Scientist: The target is an HPF/RaiA family ribosome-associated protein from a Planctomycetota bacterium, possibly just one domain of it.

Target sequence: MQITIHGHLVPIPASLAQYARHRLSQALGKHAHHISRVTLRLVQTVQNRIPHWVCVLDLGRSGTVIVRSTIDERLAACAEIADRAAASVAHRLYRPAAPSGRVHSTIQPPQHVRTIT

Starting minibinder, 92 residues: DENIPPRQKAALKKSPAQTKQFLKEILDFGGIIAKLIRRAKDPDDKAQLRDVLGILFNNSAALYRAFKRKYGESPEARSSYEEFRKVFEAEQ

Modelled complex:
């Protein structure tokens, strides 16, 4: 699993890159066999000057996972990205869509009941 | 120019050559995002990447407009912006 971190028009200090690489490696390590490349980019909008973190995970045959964050604090943004990336990868690899619940029936209340929170 | 990121404003103060380089860097990012849009299979992933491409295109347009105002027309700066516009429109 190769991890690459780039800033565009915004410098990425080495300590931030090291933190982001550590958090991504820690969160994604158990999925490493399914992930060929992780690319994290920081882009700043011109209109609002909001940072946009864009994380692209290449899962080969399982496709591409994309996670974005606009959290202004950079360590928190990297942490959110790593955690959401792990969850999204797990969902893409290991979860067939199951109606929940009850379990065992084809009827779905959609999972909206649960947690969008 | 008030919508231009601080680093891009600093480039405009330093030289036309550095500003042209930033326009090329924005175009290079746009090309990467466009390739990812074409490879993405999930419509939600495509939509997220198109949002990023729009951010980059707005940055390119704002920087090119500011460049013209300060330094006048440049074929190189215009080419970088126009190439990005074609990339952006192709992914709509």
């Amino acid at each position: 699993m190769q991890i690459t971190i780039h800033g565009h028009l915004v410098p990425i200090p080495a300590s931030l890159a090291q933190y982001a690489r550590h958090r991504l490696s820690q969160a994604l390590g158990k999925h490493a066999h399914h992930i060929s490349r992780v690319t994290l980019r920081l882009v700043q909008t011109v209109q609002n000057r909001i940072p946009h973190w864009v994380c692209v995970l290449d899962l080969g045959r399982s496709g591409t996972v994309i996670v974005r964050s606009t959290i202004d604090e950079r360590l928190a943004a990297c942490a959110e990205i790593a955690d959401r990336a792990a969850a999204s990868v797990a969902h893409r690899l290991y979860r067939p869509a199951a109606p929940s619940g009850r379990v065992h029936s084809t009827i779905q209340p959609p999972q909206h009941v649960r947690t969008i929170t | 120019d008030e919508n231009i990121p601080p680093r891009q404003k600093a480039a405009l103060k330093k030289s036309p050559a550095q500003t042209k380089q930033f326009l090329k860097e924005i175009l290079d990012f746009g090309g990467i995002i466009a390739k990812l849009i074409r490879r993405a299979k999930d419509p939600d992933d495509k939509a997220q990447l198109r949002d990023v491409l729009g951010i980059l295109f707005n940055n390119s347009a704002a920087l090119y407009r500011a460049f013209k105002r300060k330094y006048g027309e440049s074929p190189e700066a215009r080419s970088s912006y126009e190439e990005f516009r074609k990339v952006f429109e192709a992914e709509q």

Where does the binder sit?

Colleague: Its second and third helices lie against the target's strands and neighboring loops, where hydrophobic L9, V43, V46, V54 and I66 mix with charged R41 and R68. All structures and outcomes here are computed, and none has been checked by experiment. Each variant is compared with the incumbent, the best design so far.

Scientist: Take binder substitutions I4->G and L49->Y. Loop residue I4 grazes target V46 and R49, while L49, in helix 3, rests on target I66. True or false: this variant is predicted to outperform the start.

Colleague: False, it is predicted to underperform, with no reliable pose. Tyrosine may be too bulky beside target I66, or glycine may loosen the loop.

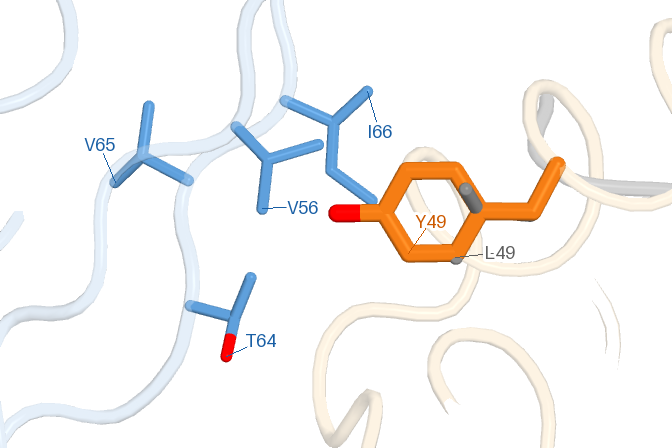
L49->Y near target V56, T64 and I66, with the old side chain gray, the new one orange and target residues blue. Here and below, any dashes link polar atoms that lie close in one sampled model; the text goes by what most predictions agree on, which may be fewer bonds.

Scientist: Loop residue P5 leans on target V46, and E25, in helix 2, skims target H8 and L9. After P5->Q and E25->R, does predicted binding go down?

Colleague: Yes, sharply, and the binder's placement becomes uncertain. Losing proline's rigidity could matter, as could the charge reversal.

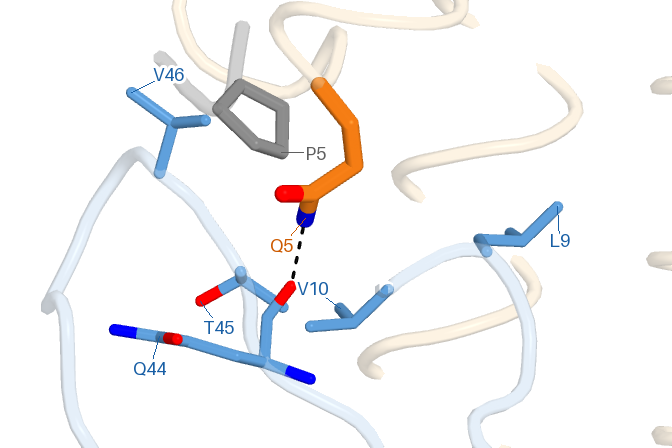
P5->Q near target L9, Q44 and V46.

Scientist: In helix 2, F29 lies against target H8 and R41, which I32 also brushes. What do F29->R and I32->A do to the modelled strength of the complex?

Colleague: They weaken it greatly, leaving no trustworthy pose. Trading an aromatic ring for a positive charge beside target R41 is a plausible cause, though the alanine may contribute.

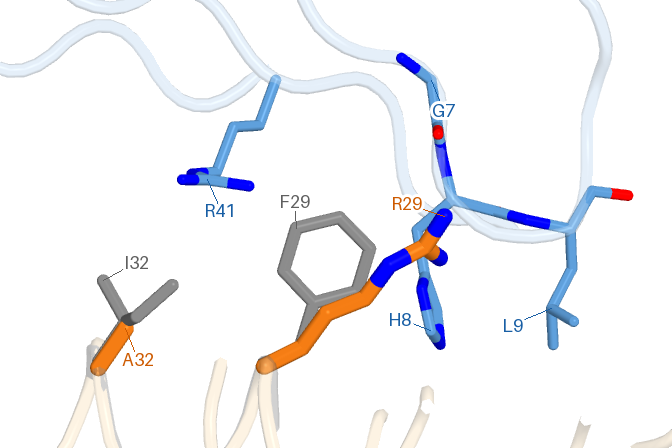
F29->R and I32->A near target H8 and R41.

Scientist: Next are N3->K and N59->H. Loop residue N3 grazes target V46, Q47 and R49. N59, in helix 3, hydrogen-bonds to the backbone of target Q44 and V46 and packs against V46. Is this variant predicted to beat the incumbent?

Colleague: No, it falls far short and has no dependable pose. Histidine may be unable to reproduce the amide's backbone bonds.

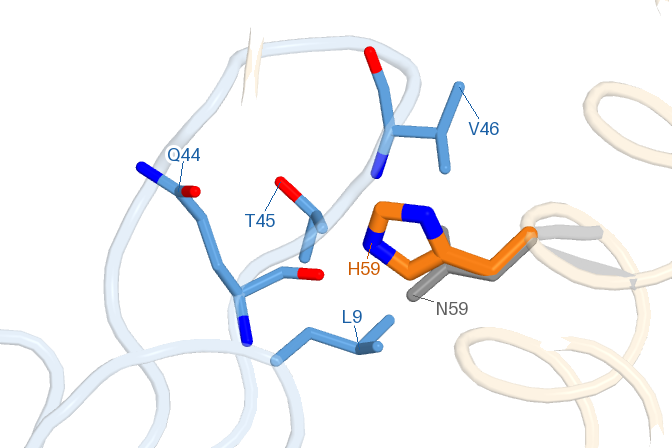
N59->H near target Q44, T45 and V46.

Scientist: E25 and I32 only skim the target, at H8 and L9 and at R41 respectively. With E25->W and I32->R, does predicted binding drop?

Colleague: Yes, and no convincing pose emerges. Such light contacts explain little, though the new arginine might repel target R41.

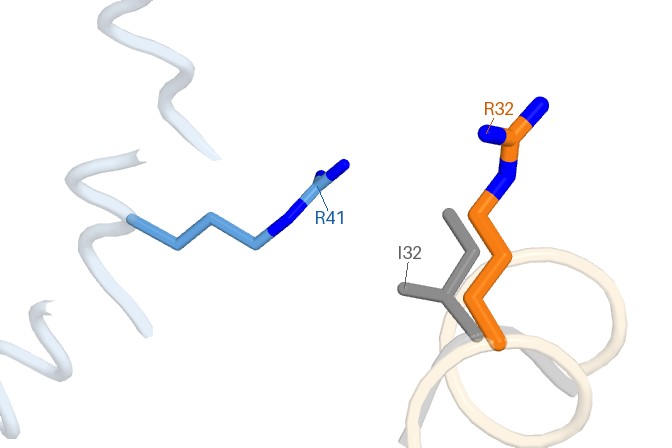
I32->R near target R41.

Scientist: N3 sits at the interface's fringe, and F22, in helix 2, presses on target L9. What do N3->D and F22->W do to the modelled complex?

Colleague: They strengthen it, and both carry forward. D3 has no persistent target contact, while W22 still meets target L9. The larger ring may cover that leucine better, or aspartate may suit this arginine-rich target.

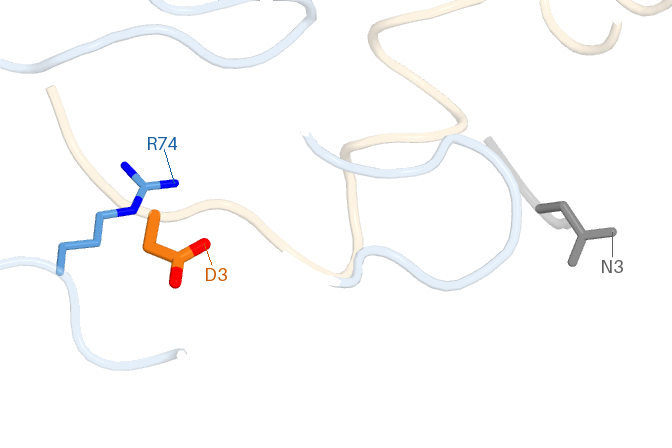
N3->D with target R74.

Scientist: In helix 2, F29 now touches target H8, R41 and V54, and L36 touches target V56 and T64. True or false: F29->W with L36->A is predicted to outperform the incumbent.

Colleague: True, by a wide margin, and both are kept. W29 contacts target H8, R41 and V43, and A36 retains only T64. The binder shifts: its R39 gains a salt bridge to target D58 and a hydrogen bond to the G60 backbone, and its K41 bonds to the target R61 backbone. Binder Q48, I55 and L56 lose contacts with target R68, H52 and V43, respectively. The small alanine may let this end of the helix settle closer, but its effect isn't isolated.

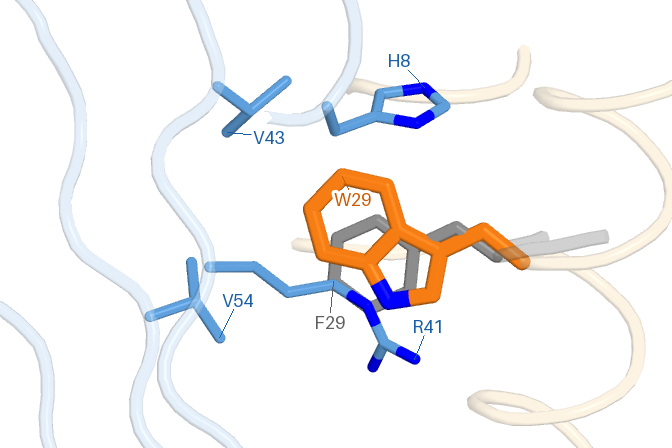
F29->W near target H8, R41, V43 and V54.

Scientist: D45, in helix 3, touches target V65 and I66, bonds to the I66 backbone and forms a salt bridge with R92. Binder L49 also rests on that isoleucine. After D45->S and L49->W, does predicted binding go down?

Colleague: Yes, steeply, with no credible pose. Serine cannot form the salt bridge, and tryptophan may crowd target I66, as tyrosine perhaps does.

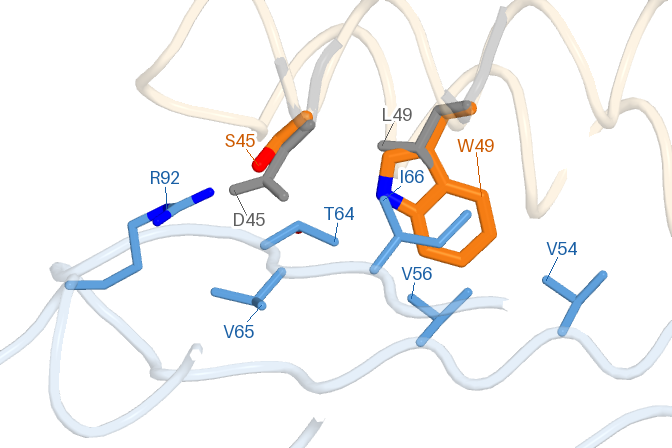
L49->W and D45->S near target V56, I66 and R92.

Scientist: And D45->E with N59->Q, which lengthen two residues that hydrogen-bond to the target's backbone? What happens to the modelled strength?

Colleague: It falls a long way, and the pose is unresolved. The functional groups survive, so reach probably matters at one or both positions: an extra carbon can misalign a hydrogen bond.

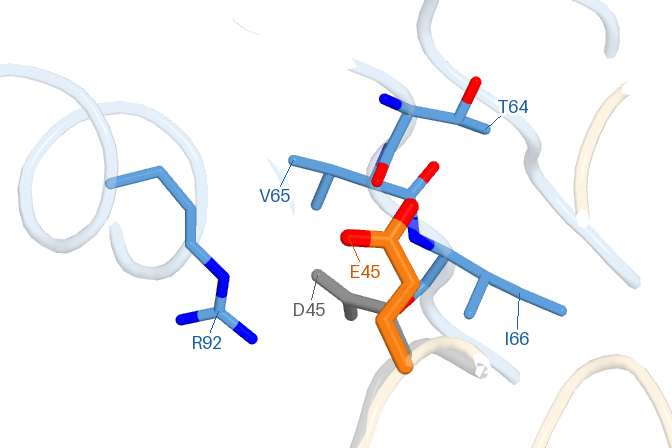
D45->E near target V65, I66 and R92.

Scientist: Loop residue D42 lies against target R92 and forms salt bridges with R92 and R95. A62, in helix 3, touches target V46. True or false: D42->E with A62->L is predicted to beat the incumbent.

Colleague: False, the two roughly tie, and the incumbent stays. E42 still touches target R92 but bridges only to R95, while L62 reaches target V46 and Q47. Either both positions are tolerant or a gain offsets a loss.

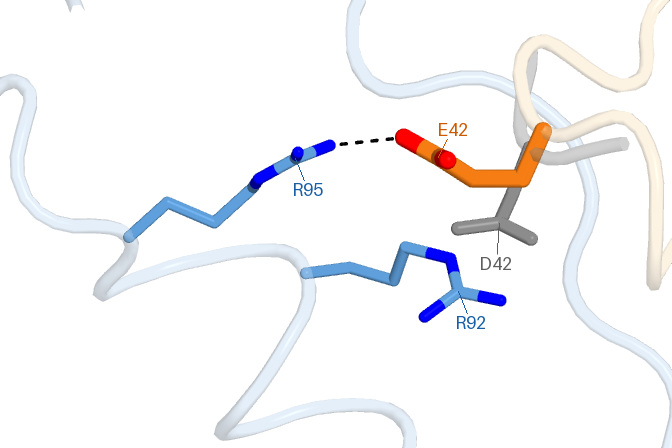
D42->E near target R92 and R95.

Scientist: In helix 2, I26 contacts target H8 and L9, and W29 contacts target H8, R41 and V43. With I26->Y and W29->F, does predicted binding decrease?

Colleague: No, it rises, and this becomes the incumbent. Y26 keeps the same partners, and the restored F29 adds target V54. Tyrosine may offer target H8 and L9 a broader face. Tryptophan at 29 is evidently dispensable, which hints that A36 matters in the earlier gain.

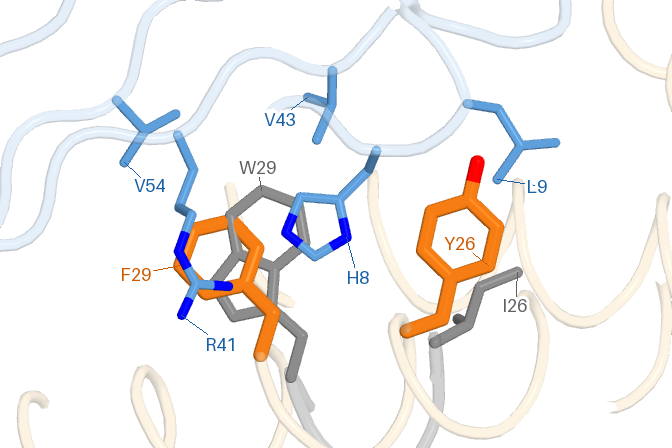
W29->F and I26->Y near target H8, L9, R41 and V54.

Scientist: Y26 covers target H8 and L9, and loop residue A40 brushes target T64. What do Y26->D and A40->N do to the modelled complex?

Colleague: They weaken it severely, and no firm pose remains. A short, charged aspartate is probably a poor partner for target L9, though asparagine may share the blame.

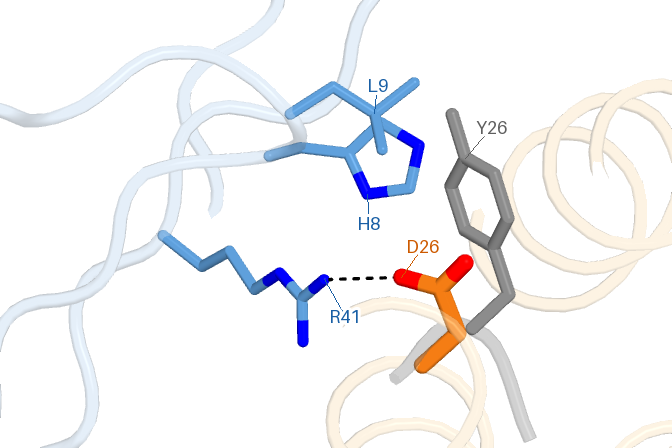
Y26->D near target H8, L9 and R41.

Scientist: Consider A40->L, at that light contact with target T64, and N59->Y, at the bonds to the target Q44 and V46 backbone. Is this variant predicted to come out ahead?

Colleague: No, far behind, without a reliable pose. Histidine, glutamine and tyrosine at 59 all accompany large losses, suggesting a close fit for asparagine, although each comes with a second substitution.

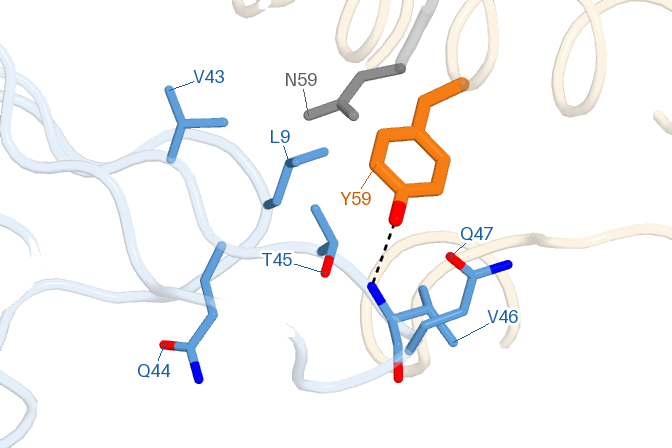
N59->Y near target Q44, T45 and V46.

Scientist: I32 grazes target R41, and D51, in helix 3, packs and forms a salt bridge with target R68. After I32->M and D51->G, does predicted binding go down?

Colleague: Yes. M32 merely brushes target T39, and G51 hardly reaches R68. Binder R7 gains target P11, but binder Y26, F29 and A62 lose target H8, V54 and V46, respectively. The missing salt bridge is a likely cause, and glycine may also destabilize the helix.

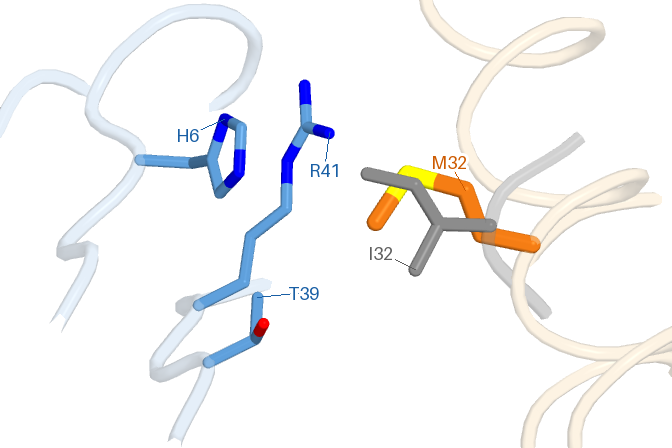
I32->M near target T39 and R41.

Scientist: R7, in helix 1, skims target V10 and Q44, while F29 contacts target H8, R41, V43 and V54. What do R7->K and F29->G do to the modelled strength?

Colleague: They reduce it greatly. K7 skims target L9 and P11, and G29 scarcely reaches target H8 and R41. The binder shifts, its P5 and Q8 meeting target Q44 and L9, while its Q48 loses a hydrogen bond to target R68. Removing the ring probably leaves a hollow over the strands.

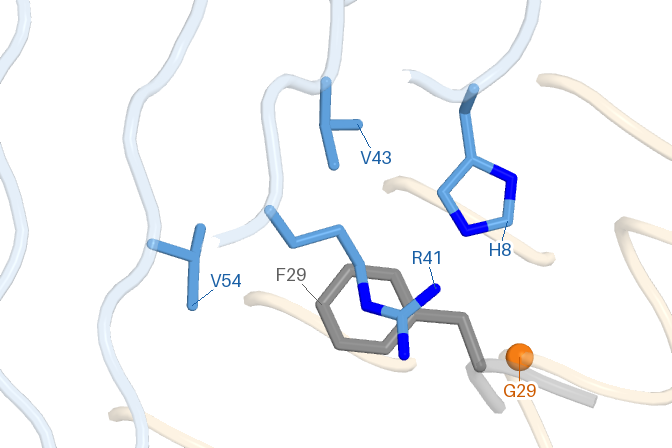
F29->G near target H8, R41, V43 and V54.

Scientist: D42 packs and pairs with target R92, and I55, in helix 3, touches target T45 and H52. True or false: D42->L with I55->V is predicted to outperform the incumbent.

Colleague: False, it is predicted to underperform. L42 touches target R92 without a salt bridge, and V55 keeps only target T45. Binder P5 gains target Q44, but binder Y26 loses target H8, and binder Q48 and N59 lose hydrogen bonds to target R68 and V46. Lost charge and shorter reach could both contribute.

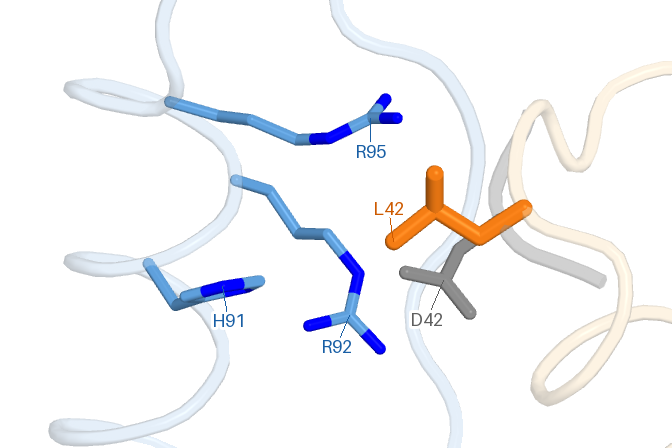
D42->L near target H91, R92 and R95.

Scientist: E25 brushes target H8, and A36 sits against target T64. With E25->D and A36->V, does predicted binding fall?

Colleague: Yes, drastically, and the pose becomes uncertain. Branched valine may obstruct the close approach that alanine allows. Both also favor helices less than the residues they replace.

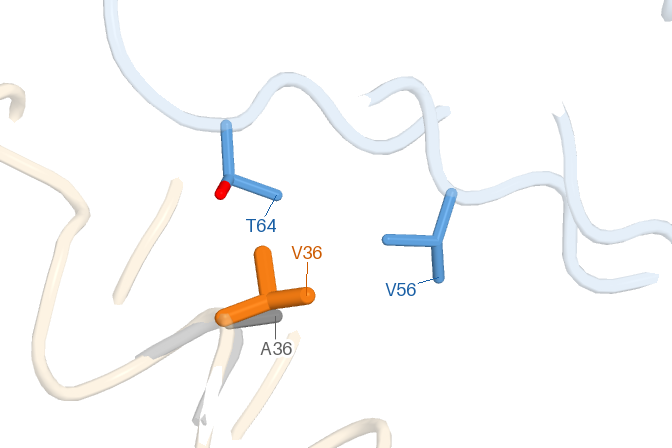
A36->V near target V56 and T64.

Scientist: Which design is best overall?

Colleague: The one carrying N3->D, F22->W, I26->Y and L36->A, with F29 restored. It is predicted to bind far better than the start, with a confidently modelled interface.

Final sequence: DEDIPPRQKAALKKSPAQTKQWLKEYLDFGGIIAKAIRRAKDPDDKAQLRDVLGILFNNSAALYRAFKRKYGESPEARSSYEEFRKVFEAEQ

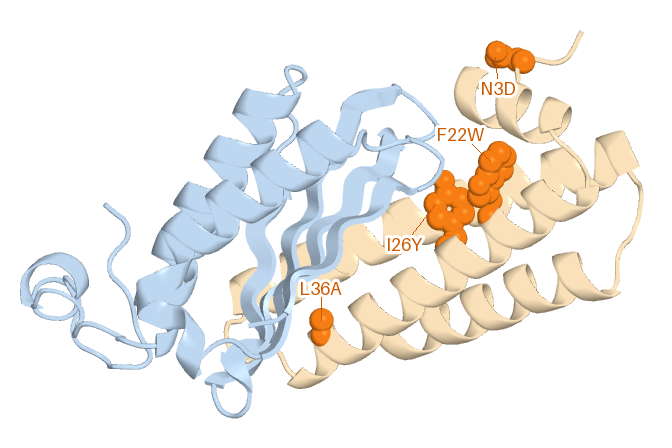
The final complex, with the target pale blue, the binder pale orange and side chains that differ from the start as orange spheres.

Scientist: So what does this target want from a binder?

Colleague: Since substitutions come in pairs, individual preferences are inferences. The predictions favor aromatic binder residues at 22, 26 and 29, covering target H8, L9 and the adjoining strands, and a small alanine at 36 against target T64. Aliphatic binder residues L49, V52, I55 and L56 meet target I66, V54, H52 and V43, respectively.

Around that packing, they favor acids at binder 42 and 45 facing target R92 and at 51 facing target R68, with binder R39 opposite target D58. Binder K41 and N59 hydrogen-bond to the target's backbone. The things to avoid appear to be bulky rings at binder 49, larger residues at 36 or 59, charge or glycine in place of the rings at 26 and 29, and removing the acids that face the target's arginines.